Q: The target is a SAF domain-containing protein from Lachnospiraceae, possibly just one domain of it: MVLADDITKTDEVMDKYLNGYQVTSFAAESFPGGVNGSLRKGDIVNVYALDPATEVLTLMAENVYVADVYDNAGNKVSTPEEIATSFTIYVTDEEVEQINLAVVYGGVQMYLIVE

The starting minibinder is: SPPPLEAEIVRVNASSLEVKDLAADLVRAVMRLIRESGQSEAVSFNVEMDGDDLIVHLTPYSDSPAARATFREGRRLVREFVRRARAVNAQ

Co-folded model of the target and the binder:
Amino acid sequence: MVLADDITKTDEVMDKYLNGYQVTSFAAESFPGGVNGSLRKGDIVNVYALDPATEVLTLMAENVYVADVYDNAGNKVSTPEEIATSFTIYVTDEEVEQINLAVVYGGVQMYLIVE
Amino acid sequence: SPPPLEAEIVRVNASSLEVKDLAADLVRAVMRLIRESGQSEAVSFNVEMDGDDLIVHLTPYSDSPAARATFREGRRLVREFVRRARAVNAQ
């Protein structure tokens, strides 16, 4: 039997995309130390950025599905030994804009959701 | 898949807050353009930081008339940003 929390998290991720999603990518160089290259296909993350005016971490995108990950050469990463430096993620239109804004100001941090 | 269409890729020093604010205006303008044109699957826009340099990518994935029009307007916005940012950096 699957725990209710596991089902709820899966439903939240799928519900987020019911009205469509975008596929976008960005390089990890703009948020060092967040996950240190360990993200893999199928991971779900929350994306935060430091608001430069207030210095408060602000949630930019919640329950972001990592669709694929790549190394510096653009090769798909699949093994634990490899370092993922860029990511293809599913985001809403609003989230794409927020992530781009967060990259501009720096201070992006990603928190892996482990269930 | 078809060969890539010509992308617009630019690099600008963005260490100053004034240039970062210009870049944020660019992000908002281009994302609005792509959304309002309905070309989210045909034109992508993203940014990355390489040290103090901001790298801006505007990439077309379709050469339909609508995608080309969206890409050209996005490219105009990117080039105006570069002009303004370089003027700030030269002060």

A: Every structure and outcome here is a computational prediction, and none comes from an assay.

Q: The first mutant combines V27T and S44R. The binder's Val27, in helix 1, rests against the target's Asn100 and Leu101, while its Ser44, in strand 2, has no steady contact. Is a gain, a loss or no change predicted?

A: A gain. Thr27 keeps valine's partners, and Arg44 is long enough to reach the target's Gln22. The binder's Arg28 gains a hydrogen bond to the target's Tyr105, while Leu17, Lys20 and Asp21 lose contacts with that tyrosine. Neither substitution can be credited alone. This mutant becomes the template, the best design so far, on which the next is built.

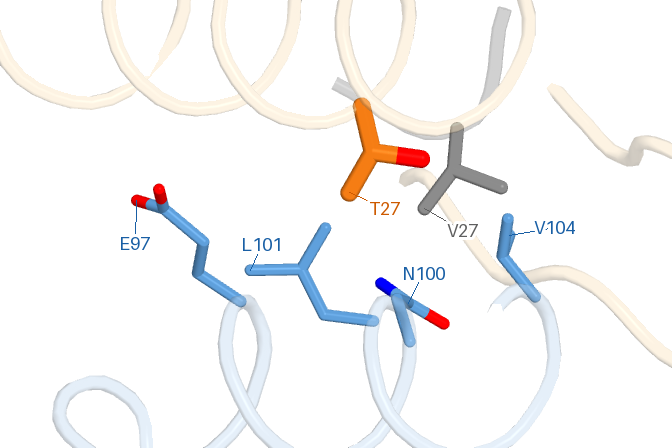
V27T near the target's Asn100 and Leu101, with the old side chain gray, the new one orange and target residues blue. These views use one predicted model apiece and draw its polar contacts as dashes; the text counts only contacts that most of the models share.

Q: Next come V19E and D21E in helix 1, with E48Q in strand 2. Of the old residues, only Glu48 meets the target, grazing Val103. Would the modelled grip loosen?

A: No, it would tighten, and all three substitutions enter the template. Glu19 makes no steady contact, Glu21 brushes the target's Ala53, and Gln48 brushes its Ser25 and Val103. The binder's Leu17 and Lys20 now lie against the target's Pro52, and Lys20 hydrogen-bonds to the backbone of its Tyr105. Better seating of helix 1 may explain the gain.

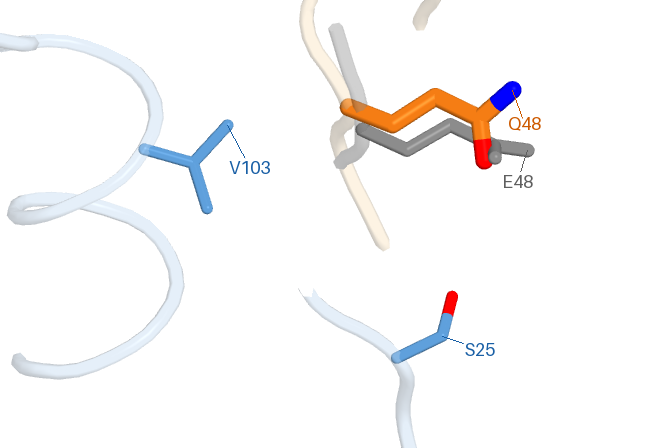
E48Q beside the target's Ser25 and Val103.

Q: R28N replaces the helix 1 arginine that hydrogen-bonds to the target's Tyr105. How should it rank against the template?

A: Far below it in predicted binding. Asn28 loses that bond and only skims the target's Glu97 and Leu101. It is probably too short to cover this part of the surface.

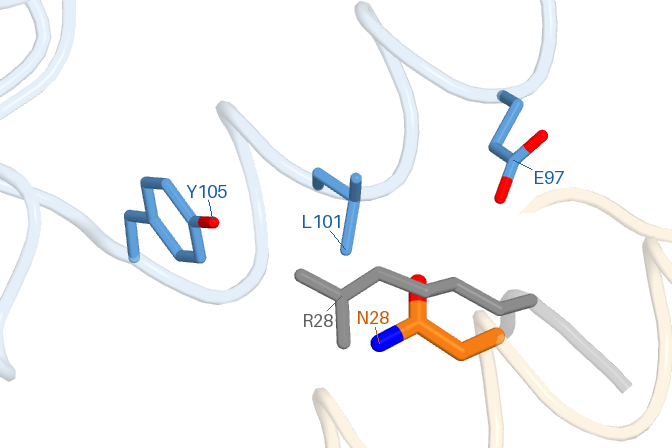
R28N with the target's Glu97, Leu101 and Tyr105.

Q: Now take E21F, R28Q and F45D. The binder's Glu21 brushes the target's Ala53, Arg28 bonds to Tyr105, and Phe45, in strand 2, meets Asn100 through both packing and a backbone hydrogen bond. Gain, loss or no change?

A: A large predicted loss, with no reliable placement of the binder and so no new contacts to read. Shortening Arg28 or trading a packed ring for a charged aspartate could each hurt, but the three effects cannot be separated.

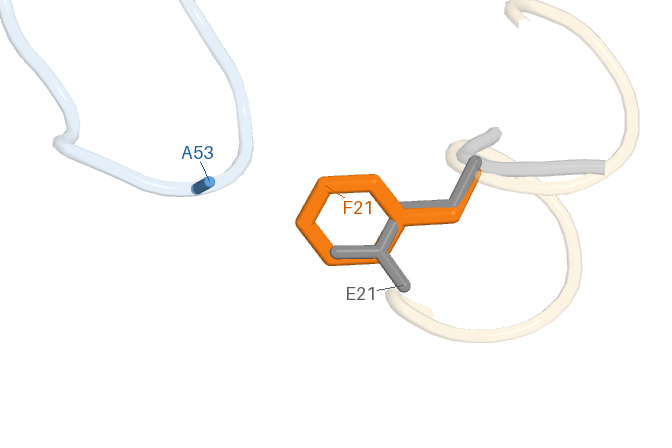
E21F near the target's Ala53, with the mutant laid onto the template's pose.

Q: R28M puts methionine in place of the arginine bonded to the target's Tyr105. Would the binder lose grip?

A: Yes, its predicted grip would loosen, though less than with asparagine. Met28 lies against the target's Leu101 but forms no bond to Tyr105. A long side chain seems to recover part of arginine's contribution, with the charged tip perhaps supplying the rest.

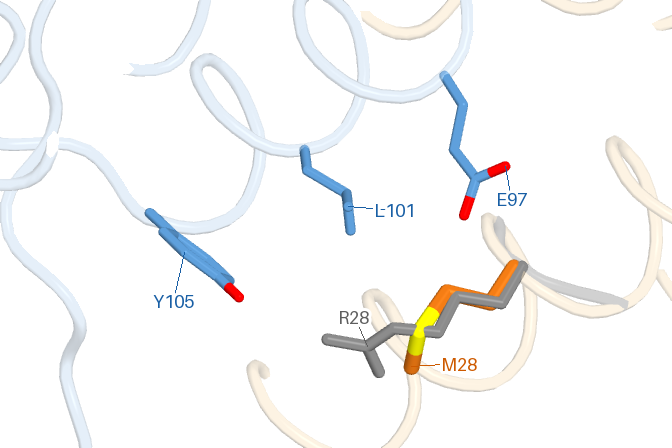
R28M with the target's Glu97, Leu101 and Tyr105.

Q: Consider K20I with R44K. The binder's Lys20 touches the target's Pro52 and hydrogen-bonds to the backbone of Val104 and Tyr105, while Arg44 leans on Gln22. Where should this mutant rank?

A: Below the template, by prediction. Ile20 retains Pro52 but loses the hydrogen bonds, and Lys44 only grazes Gln22. A new contact between the binder's Val47 and the target's Val104 does not compensate. Losing lysine's amine at position 20 is a plausible cause, though this pair does not isolate it.

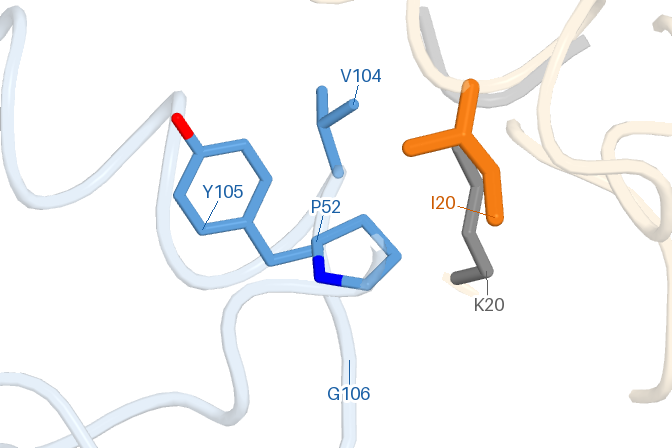
K20I with the target's Pro52, Val104, Tyr105 and Gly106.

Q: What about L17D with F45I? The binder's Leu17, in helix 1, covers the target's Pro52 and Ala53, and Phe45 sits against Asn100. Gain, loss or no change?

A: A large computed loss. Asp17 has no steady contact, and Ile45 keeps the backbone bond to Asn100 without the packing. The binder's Lys20 also loses Pro52 and its bond to Val104. Aspartate likely suits that nonpolar patch poorly, and isoleucine may not reach as far as the ring.

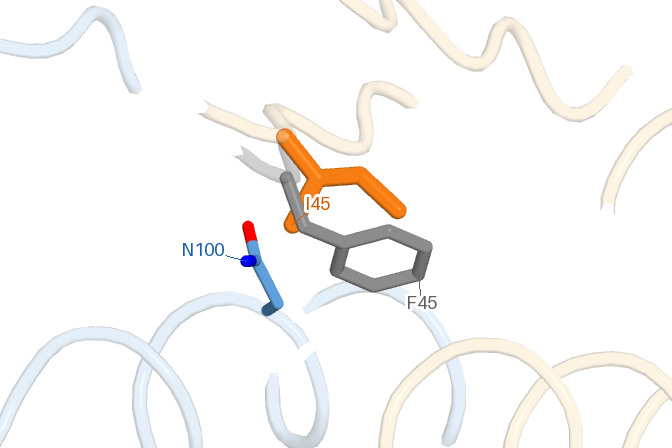
F45I beside the target's Asn100.

Q: T27F replaces the threonine nestled against the target's Asn100 and Leu101. Would the grip weaken?

A: Yes, it is predicted to weaken greatly, and no dependable bound arrangement emerges. Position 27 faces straight onto a target helix, where there is probably room for threonine or valine but not an aromatic ring.

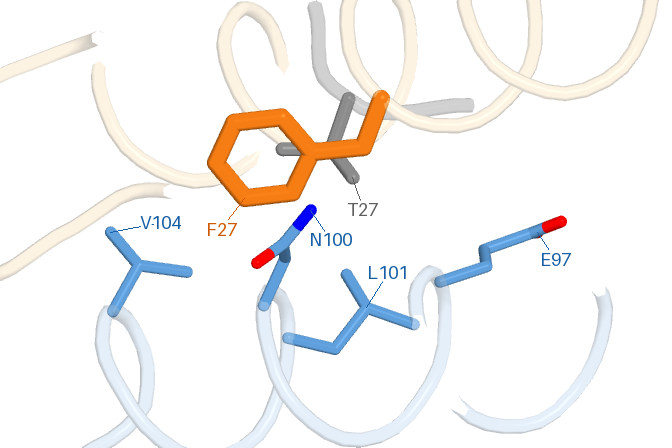
T27F with the target's Glu97, Asn100, Leu101 and Val104.

Q: G74A alters a glycine in the binder's helix 2 that has no steady target contact. How should it rank?

A: About level with the template in predicted binding, so it is not kept. Ala74 makes no contact either. Alanine generally favors helices more than glycine does, but no benefit to binding shows here.

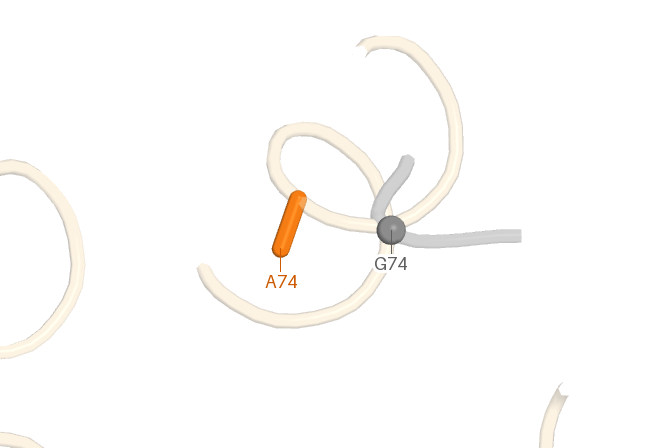
G74A, with no target residue close enough to be drawn.

Q: Next are V10A and T27V. The binder's Val10, in strand 1, has no lasting target contact, while Thr27 meets the target's Asn100 and Leu101. Gain, loss or no change?

A: Essentially no predicted change, and the template stays. Ala10 remains out of contact and Val27 keeps the same partners, although the binder's Phe45 stops packing against Asn100. Compact shape seems to matter more at position 27 than the hydroxyl does.

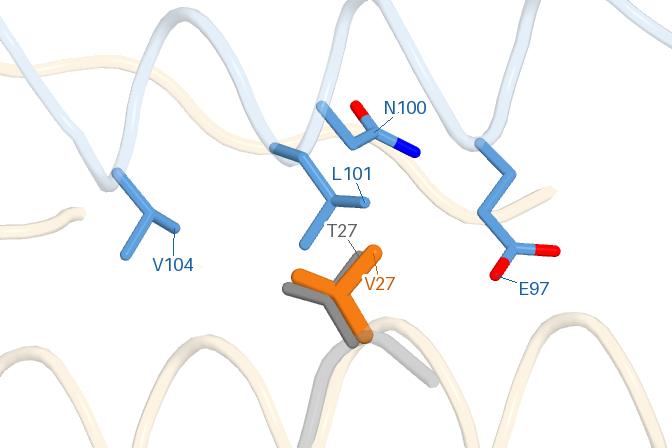
T27V with the target's Glu97, Asn100, Leu101 and Val104.

Q: Take K20M, A24M and S40Q. The binder's Lys20 engages the target's Pro52, Val104 and Tyr105. Ala24, in helix 1, skims Leu101, Val104 and Tyr105, and Ser40, in a loop, skims Gln22 and Asp93. Would the hold loosen?

A: Yes, greatly in the prediction, which cannot place the binder with confidence. Methionine lacks lysine's hydrogen-bonding amine and may crowd the target at position 24, but no single substitution can be blamed.

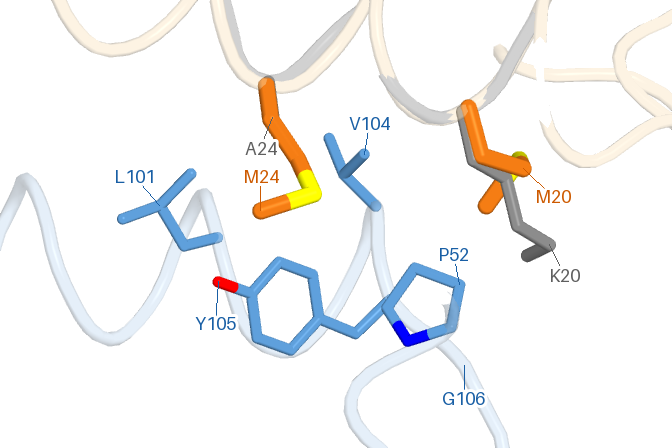
K20M and A24M near the target's Pro52, Leu101, Val104 and Tyr105, with the mutant laid onto the template's pose.

Q: M49R replaces a strand 2 methionine that rests on the target's Val103. How should it rank?

A: Above the template in predicted binding, and it becomes the new template. Arg49 hydrogen-bonds to the backbone of the target's Val103 and Val104 and lies against Gly106. Carbonyls at the end of a helix often lack partners, so arginine probably caps them. The binder's Val47 also picks up Val104. Lys20 loses its bond to Val104 and Arg28 its bond to Tyr105, so neither bond appears indispensable.

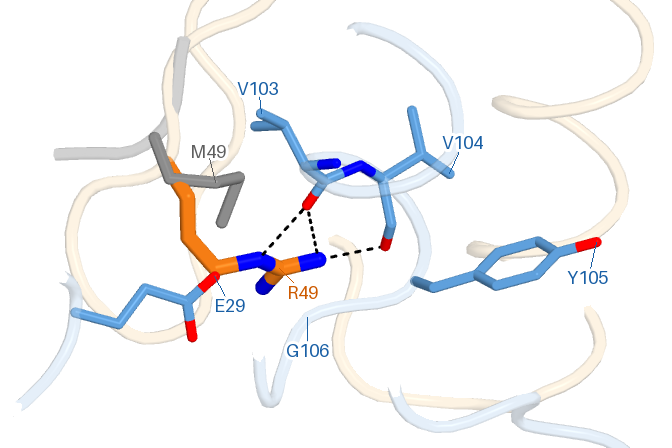
M49R with the target's Val103, Val104, Tyr105 and Gly106.

Q: Now A23I with L54W. The binder's Ala23, in helix 1, and Leu54, in strand 3, both touch the target's Val104. Gain, loss or no change?

A: A large modelled loss. Both new residues still touch Val104, Trp54 adds Val103, and the binder's Arg28 regains its bond to Tyr105. However, Leu17 loses the target's Ala53, Lys20 loses Pro52, and Val47 loses Val103. The added bulk around Val104 likely pushes neighboring contacts apart.

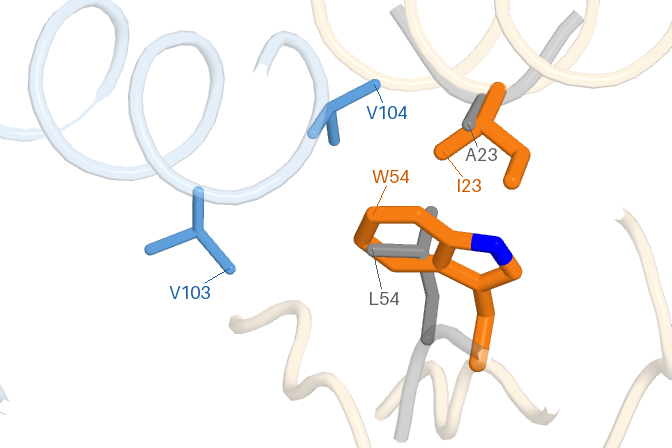
L54W and A23I around the target's Val103 and Val104.

Q: R44S restores the original serine in place of the arginine leaning on the target's Gln22. Would the binder lose grip?

A: No, its predicted grip stays about the same, and the template keeps Arg44. Ser44 has no steady contact, which suggests that reaching Gln22 adds little. With both of the earliest substitutions now reverted in separate mutants at no clear cost, the contacts leave that early gain unexplained.

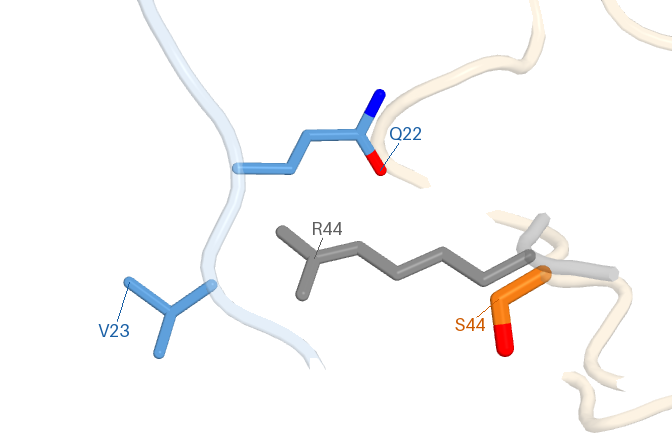
R44S near the target's Gln22 and Val23.

Q: Consider K20Y with M31R, both in helix 1. Lys20 touches the target's Pro52 and Tyr105 and bonds to the latter's backbone, while Met31 lies across Val96 and Glu97. Where should this mutant rank?

A: Far below the template, with no trustworthy pose predicted. Tyrosine may fit lysine's place badly, and arginine may bring charge too close to the nonpolar Val96, despite the neighboring Glu97. Either or both could be responsible.

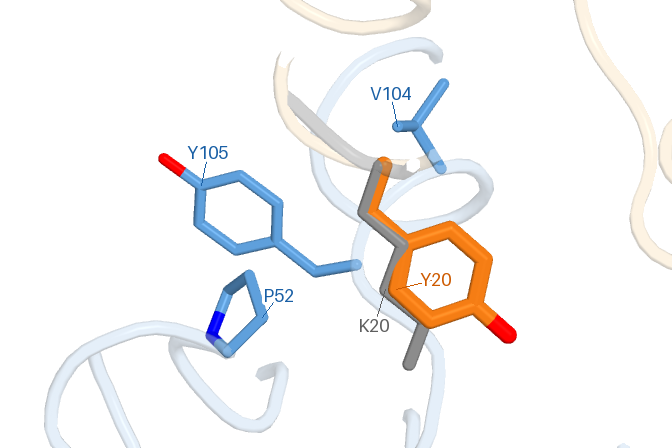
K20Y near the target's Pro52, Val104 and Tyr105, with the mutant laid onto the template's pose.

Q: What of F45V with R49I? The binder's Phe45 packs and bonds at the target's Asn100, while Arg49 bonds to the backbone of Val103 and Val104 and touches Gly106. Gain, loss or no change?

A: A large predicted loss, and the binder shifts position. Val45 keeps only the backbone bond, Ile49 merely grazes the target's Glu29 and Val103, and the binder's Val47 loses Val104. Isoleucine cannot cap a helix with its side chain, and lost packing at position 45 may add to the cost.

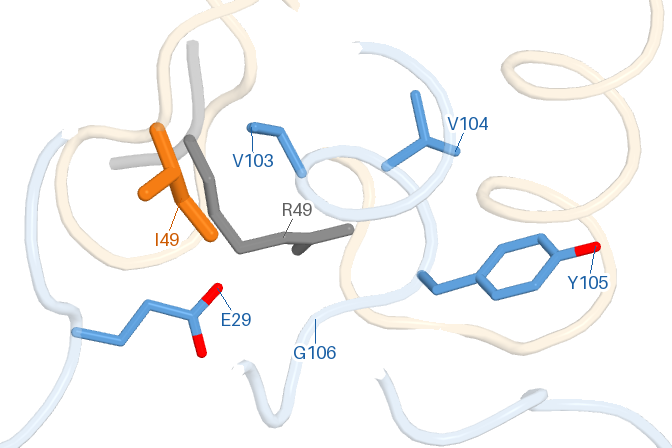
R49I with the target's Glu29, Val103, Val104 and Gly106.

Q: S40T comes with L54I. The binder's Ser40 skims the target's Gln22 and Asp93, and Leu54 sits against Val104. Would the grip loosen?

A: No, it is computed to stay about the same, so neither is kept. Thr40 skims the same residues, while Ile54 gives up Val104 and brushes Val103. Both positions seem to tolerate side chains of similar size and character.

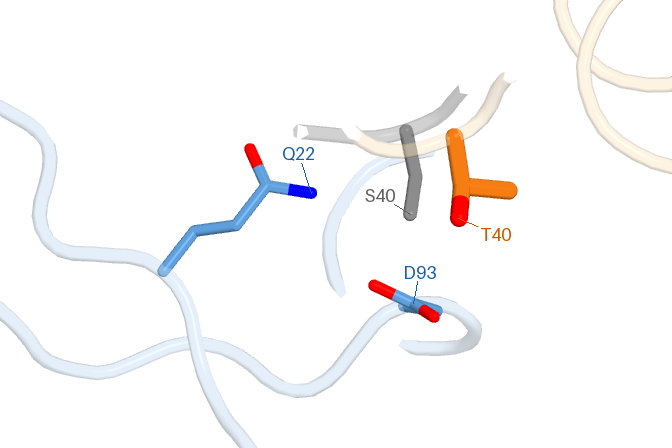
S40T near the target's Gln22 and Asp93.

Q: Which design is best overall?

A: The template carrying V19E, D21E, V27T, S44R, E48Q and M49R. It is predicted to bind far better than the start, with a confidently modelled interface.

Its sequence is: SPPPLEAEIVRVNASSLEEKELAADLTRAVMRLIRESGQSEAVRFNVQRDGDDLIVHLTPYSDSPAARATFREGRRLVREFVRRARAVNAQ

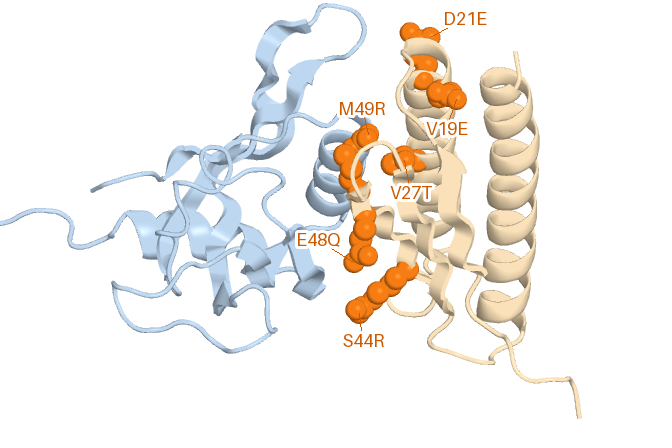
The whole final complex, with the target pale blue, the binder pale orange and side chains that differ from the start as orange spheres.

Q: What does this target want from a binder?

A: The predictions favor a helix and a strand that together hold the target's helix from Val96 to Tyr105. On the binder's strand, Phe45 and Val47 make backbone hydrogen bonds to the target's Asn100 and add packing. Arginine at 49 bonds to the backbone at that helix's end, the one substitution that brings a gain by itself.

Along the binder's helix, the predictions favor Leu17 against the target's Pro52 and Ala53, a hydrogen-bonding lysine at 20, a compact threonine or valine at 27, and a long arginine at 28 over Leu101. Met31 covers the target's Val96 and Glu97, and Arg35 forms a salt bridge to Glu97, though it is never varied. The binder's positions 40, 44 and 74 accept the substitutions tried.

The clearest things to avoid are an aromatic ring at 27 and a short side chain at 28. On the weaker evidence of combined substitutions, the predictions also disfavor extra bulk at 23, 24 and 54, charge at 17 or 31, and giving up Lys20 or Phe45.